The target is UPF0311 protein BGO63_01120, from Pseudomonadota.

Target sequence: MELEYVFGYRASVLDVYRVGGPFGQRRVARCGAGTVSGPQLNGEVLEGAHDWILDGPDGWGRIDVRAHFRTHDGCVIYAQYLGVIEYNEKYQAATRDGGETAFEDIYFRSTPRFETDDPRYAWMTQSVFVGRGRILPGFTVHWEIYRVT

Starting minibinder sequence: SREEELLAELRKARSPEELEAAAVAYLRRLLRERLELVRRGGSGEEIEAIEDEAYRSYRLVAEQAGKVGLSPEEIRRRFGRYMDRARREVRENQ

Folding the sequences together gives this model.
Amino acid sequence: MELEYVFGYRASVLDVYRVGGPFGQRRVARCGAGTVSGPQLNGEVLEGAHDWILDGPDGWGRIDVRAHFRTHDGCVIYAQYLGVIEYNEKYQAATRDGGETAFEDIYFRSTPRFETDDPRYAWMTQSVFVGRGRILPGFTVHWEIYRVT
Amino acid sequence: SREEELLAELRKARSPEELEAAAVAYLRRLLRERLELVRRGGSGEEIEAIEDEAYRSYRLVAEQAGKVGLSPEEIRRRFGRYMDRARREVRENQ
């Protein structure tokens, strides 16, 4: 199996709500609008994406995201993804200091799924995808999305 | 360079509102250029470079934020809103 880069996206985290609870430390991140760019998809991230994060006592977070894209030619795409994020020293420094990470600095991976009824983008419903993430300045998340071929 | 122009405008800001205006104007200019590249089929590399330039401006904006009384935590929250405002303004002027 091989990985083919398909597109990336960027969106800023605007708020984080601490819920806590008996199942781990629940947090909810609310994201603003963002940008989508890549060889096979271009457009925007629509505002209102949320990440229902569950932080474990092991120093890892488990993400659960719902997001929507609009392509430059008008298609709306629903995205859902689960994943994991390593809260290592480089992650903590970037989020504390407003800096950034390289993709190699933290284990930040997802398994996105996409839905749309537009034939131009049907291929997004017909493949398995994986993502890798990094942190950009201003508490922005940057995802690169790859197709498993 | 565009970053030198941004820094010059940020240094003139005397309030959080003036800082925001300078940041949003810069981001709006970059996002408009991005939209034009997308429309004419520009390469993904060119488009991503503009996006990186926009997000890198955070450091310049944050460096000037203390002069207008914004803490590092406040400017982190506000920068996302500057980006959102810039995106909305580009959409509305299409």

Every complex here is modeled, and every binding outcome is a prediction from those models, not a measurement.

## Variant 1: R59K

We begin on binder helix 3 with R59K, which ties with the starting design in silico. The arginine forms a salt bridge with target E100, while lysine keeps the charge but finds no lasting partner. That bridge therefore seems dispensable here. The starting design remains the parent, the best design so far, on which we build the next variant.

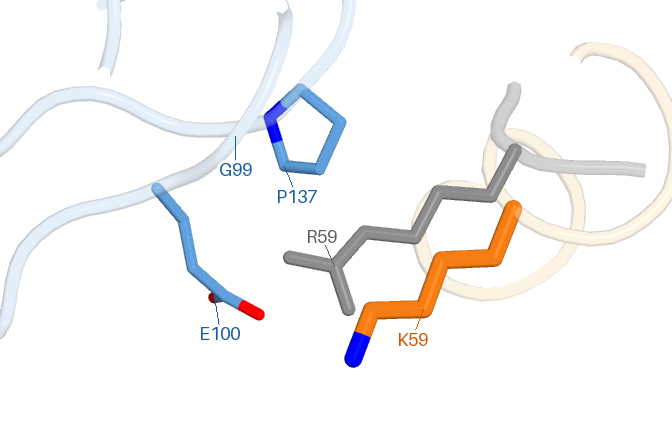
R59K is shown near target G99, E100 and P137, with the old side chain gray, the new one orange and target residues blue. Throughout, dashed lines are the polar contacts of just the one model drawn; the description keeps to bonds found in a majority of the models.

## Variant 2: E48L/Y58L

On the same helix, E48L/Y58L underperforms the parent in silico. Leucine cannot make the hydrogen bond from binder E48 to target Y5. And where binder Y58 lies against target G98, P137 and G138, L58 holds only P137. Either loss could be responsible, and we keep neither replacement.

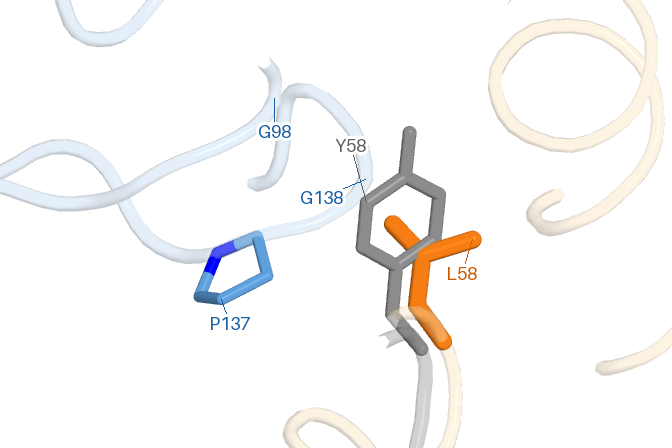
Y58L is shown beside target G98, P137 and G138.

## Variant 3: L35Q

L35Q, in helix 2, makes little difference in silico. Neither side chain engages the target steadily. Next door, binder R34 loses its hydrogen bond to target S37, apparently at little cost. The parent stays.

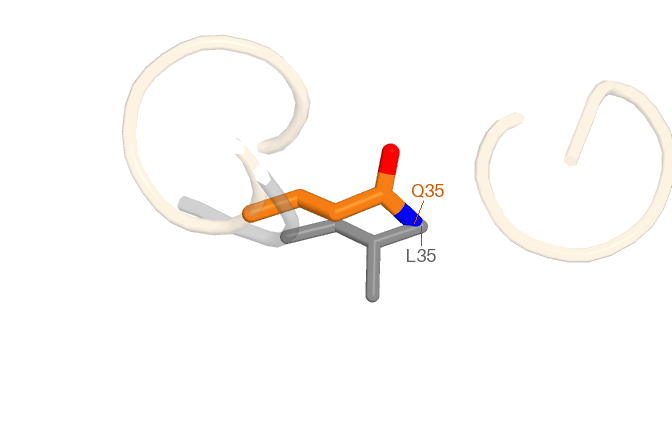
L35Q is shown with no target residue near enough to draw.

## Variant 4: Y55V

Back in helix 3, Y55V outperforms the parent in silico. The tyrosine rests against target R10, L136 and T140; valine keeps L136 and T140 and trades R10 for P137. A compact hydrophobic side chain may suit this largely nonpolar patch better. Farther away, binder R88 gains a salt bridge to target E47, which could also contribute. We carry Y55V forward.

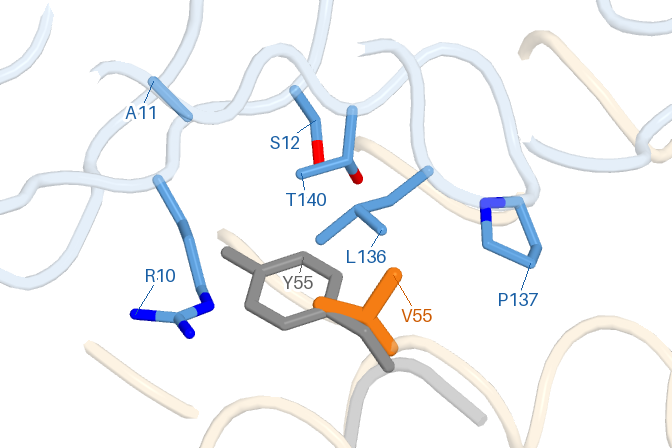
Y55V is shown among target R10, L136, P137 and T140.

## Variant 5: D84A

With D84A in helix 4, the design underperforms in silico. Binder D84 sits near the like charge of target E47, but it also hydrogen-bonds to the backbone of target A33. Alanine removes both interactions and adds none. A polar side chain may be preferable beside this stretch of backbone, and the parent keeps its aspartate.

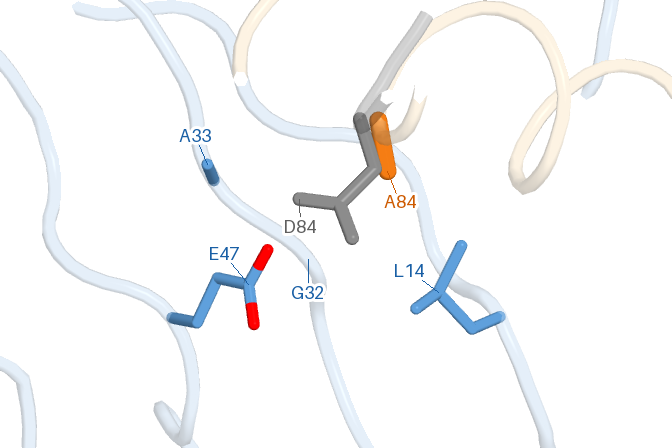
D84A is shown near target L14, G32, A33 and E47.

## Variant 6: R76I/G80Y

Also in helix 4, R76I/G80Y underperforms by a wide margin in silico. In the parent, R76 leans on target F139, and G80 just grazes target S12 and L14. The variant cannot be placed reliably on the target, so we have no new contacts to read. Tyrosine may be too bulky where glycine sat, or the arginine may be missed. We drop both replacements.

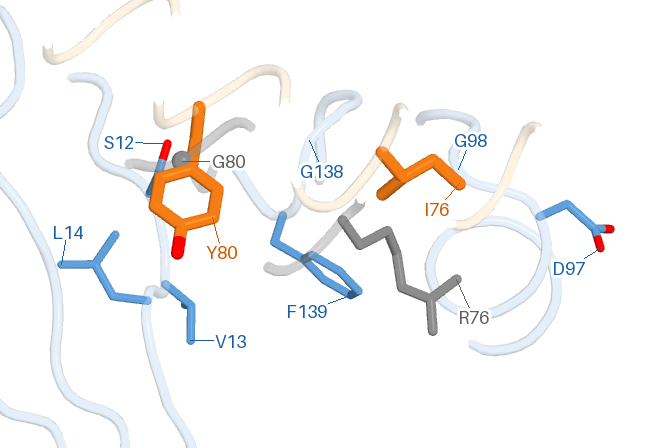
R76I/G80Y is shown with target S12, V13, L14, G98, G138 and F139.

## Variant 7: Y58F

Y58F, in helix 3, comes out level with the parent in silico. Phenylalanine covers target G98, P137 and G138 just as tyrosine does. Glycine and proline offer surfaces that a flat ring can lie against, and the hydroxyl appears to add little. The parent is unchanged.

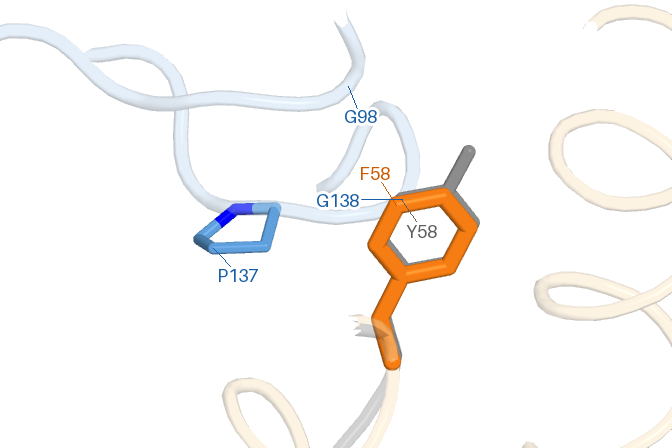
Y58F is shown against target G98, P137 and G138.

## Variant 8: E51S

The helix 3 replacement E51S greatly underperforms in silico. The glutamate forms a salt bridge with target R10 and hydrogen-bonds to target T35 and S37. Serine, shorter and uncharged, retains only packing against R10. Since this replacement comes alone, we can reasonably infer that glutamate's charge, reach or both matter. E51 stays.

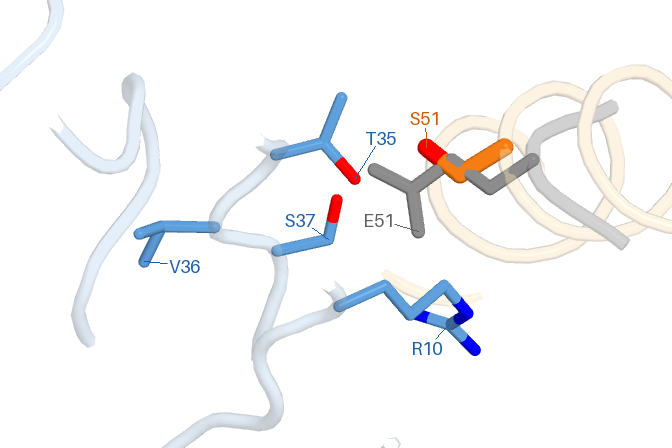
E51S is shown beside target R10, T35, V36 and S37.

## Variant 9: V38I/G44T

V38I/G44T, spanning helices 2 and 3, greatly outperforms the parent in silico. Isoleucine keeps valine's contact with target H72 and extends to target N42. Binder G44 has no steady partner, whereas threonine nestles against target G38 and hydrogen-bonds to its backbone. Both modest enlargements plausibly fill unused space, though we cannot divide the credit. Both join Y55V in the new parent.

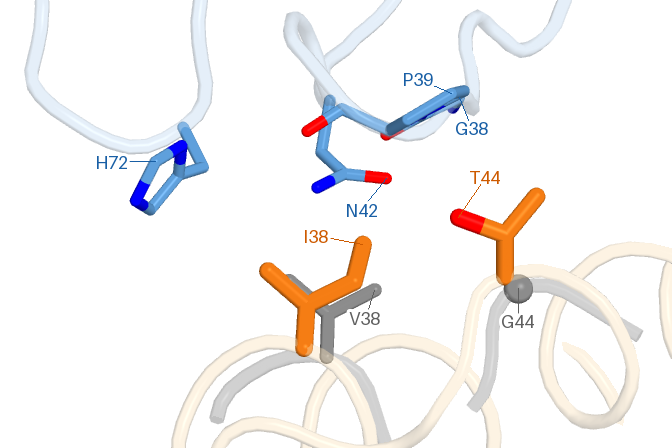
V38I/G44T is shown with target G38, P39, N42 and H72.

## Variant 10: R34I/R76S

In silico, R34I/R76S, in helices 2 and 4, underperforms severely. Binder R34 hydrogen-bonds to the backbone of target V36 and G43, which an isoleucine side chain cannot do. Binder R76 bonds to the backbone of target V13 and lies along target G138 and F139, while serine only brushes the surface. Long hydrogen-bond donors seem valuable at one or both sites, and the parent retains both arginines.

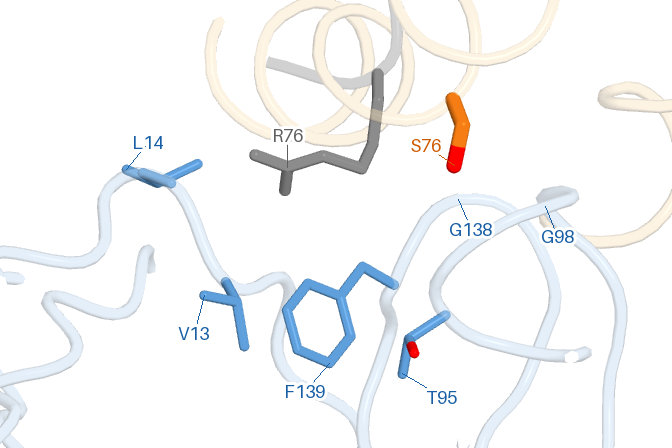
R76S is shown near target V13, T95, G98, G138 and F139.

## Variant 11: T44S/E51R/D52K/D84A

Across helices 3 and 4, T44S/E51R/D52K/D84A heavily underperforms in silico. No trustworthy arrangement of the complex emerges, so we reason from the parent, where E51 and D52 both form salt bridges with target R10. Making them positive probably turns attraction into repulsion. However, D84A is already unfavorable alone, and the effect of T44S is unknown. None is kept.

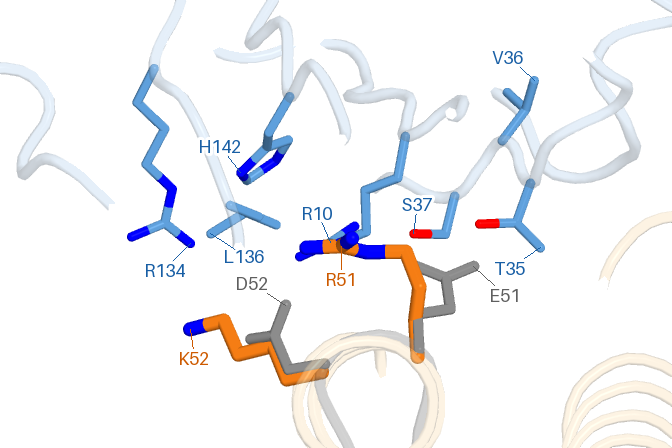
E51R/D52K is shown near target R10, T35, S37 and R134, with the variant laid onto the parent's pose.

## Variant 12: Q64G/D84S

Q64G/D84S roughly matches the parent in silico. Binder position 64, in helix 3, has no stable target contact either way. In helix 4, serine loses aspartate's hydrogen bond to target A33, but also removes the charge near target E47. Alanine does the same and underperforms, so the contacts do not explain the difference; serine's polarity may help. We stay with the parent.

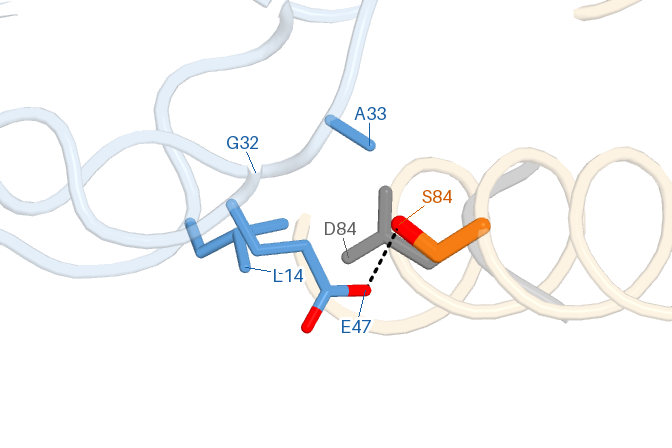
D84S is shown beside target L14, G32, A33 and E47.

## Variant 13: R34K/E48D/E51D/D84P

Next comes R34K/E48D/E51D/D84P, which underperforms in silico. Binder K34 preserves the backbone bonds to target V36 and G43 but loses the packing on T35. The shorter binder D51 gives up the salt bridge to target R10, and binder D48 takes it over while abandoning target Y5. Binder P84 touches target A33 without a hydrogen bond and may strain helix 4. Conserving charge may not be enough when reach changes, although proline could also explain the result. The parent stands.

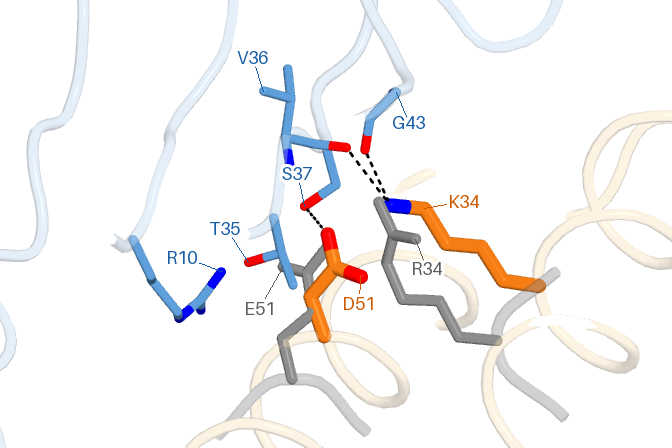
E51D and R34K are shown with target R10, T35, V36, S37 and G43.

## Variant 14: E48V/Y58K

The helix 3 pair E48V/Y58K underperforms sharply in silico. Valine forfeits the hydrogen bond to target Y5. Lysine gains hydrogen bonds to target T140 and the backbone of P137 and G138, but loses the ring's packing on target G98 and P137. Those new bonds apparently cannot offset the losses, perhaps because drawing a charge out of water is costly. We discard the pair.

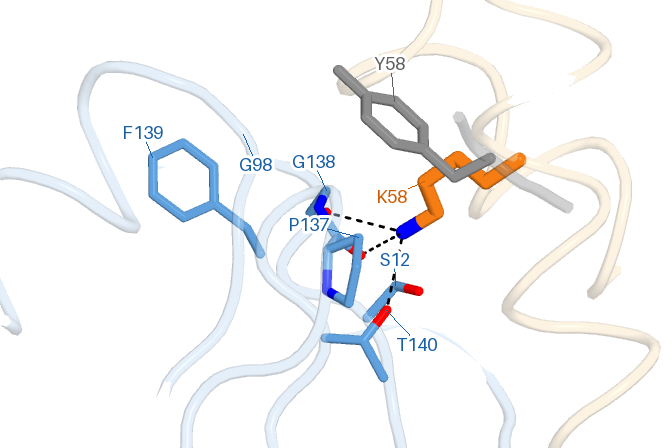
Y58K is shown among target G98, P137, G138 and T140.

## Variant 15: G42A/E63K/D84S/R87L

With G42A/E63K/D84S/R87L, the design outperforms the parent in silico. Binder positions 42, in a loop, and 63, in helix 3, make no sustained target contact before or after. In helix 4, S84 here keeps the hydrogen bond to target A33 without placing a negative charge near target E47. Binder L87 loses arginine's backbone bond to target A33, yet still rests on A33 and G34 and adds target E44. Less repulsion and extra packing may explain the gain, but no replacement is isolated. We keep all four.

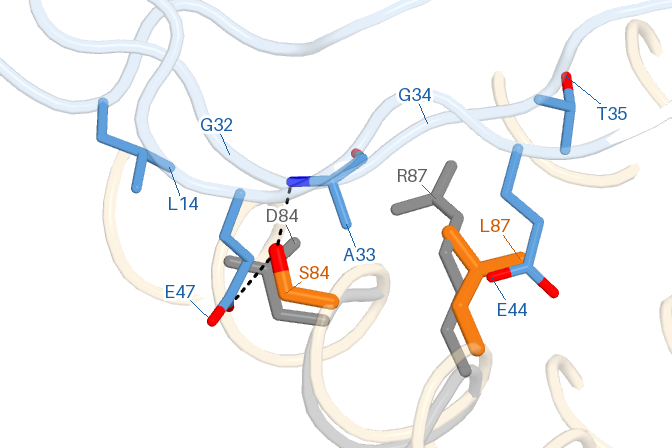
R87L and D84S are shown near target G32, A33, G34, E44 and E47.

## What this target wants

The best design is variant 15, which carries V38I/G42A/G44T/Y55V/E63K/D84S/R87L and far outperforms the starting design in silico.

Final sequence: SREEELLAELRKARSPEELEAAAVAYLRRLLRERLELIRRGASTEEIEAIEDEAVRSYRLVAKQAGKVGLSPEEIRRRFGRYMSRALREVRENQ

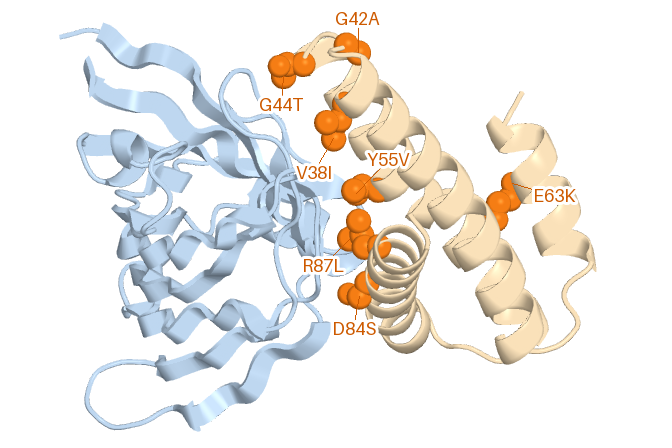
The whole final complex is shown with the target pale blue, the binder pale orange and side chains that differ from the start as orange spheres.

The predictions favor an acidic face on binder helix 3, with E48, E51 and D52 gathered around target R10; the evidence is clearest for E51. Along the same helix, they favor a compact hydrophobic V55 against target L136 and T140, and accept either tyrosine or phenylalanine at binder position 58, over target G98, P137 and G138.

Around that core, the preferred designs keep binder R34 and R76 reaching to the target backbone, and add I38 beside target N42 and H72 and T44 against target G38. Near target A33, they pair a small polar residue at binder position 84 with leucine at 87. Most of these preferences rest on combined replacements.

The predictions argue against serine at binder position 51 and alanine at 84. They also disfavor combinations that shorten the helix 3 acids or reverse their charge, remove both E48 and the ring at 58, strip out R34 and R76, or exchange R76 for isoleucine while adding bulk at 80.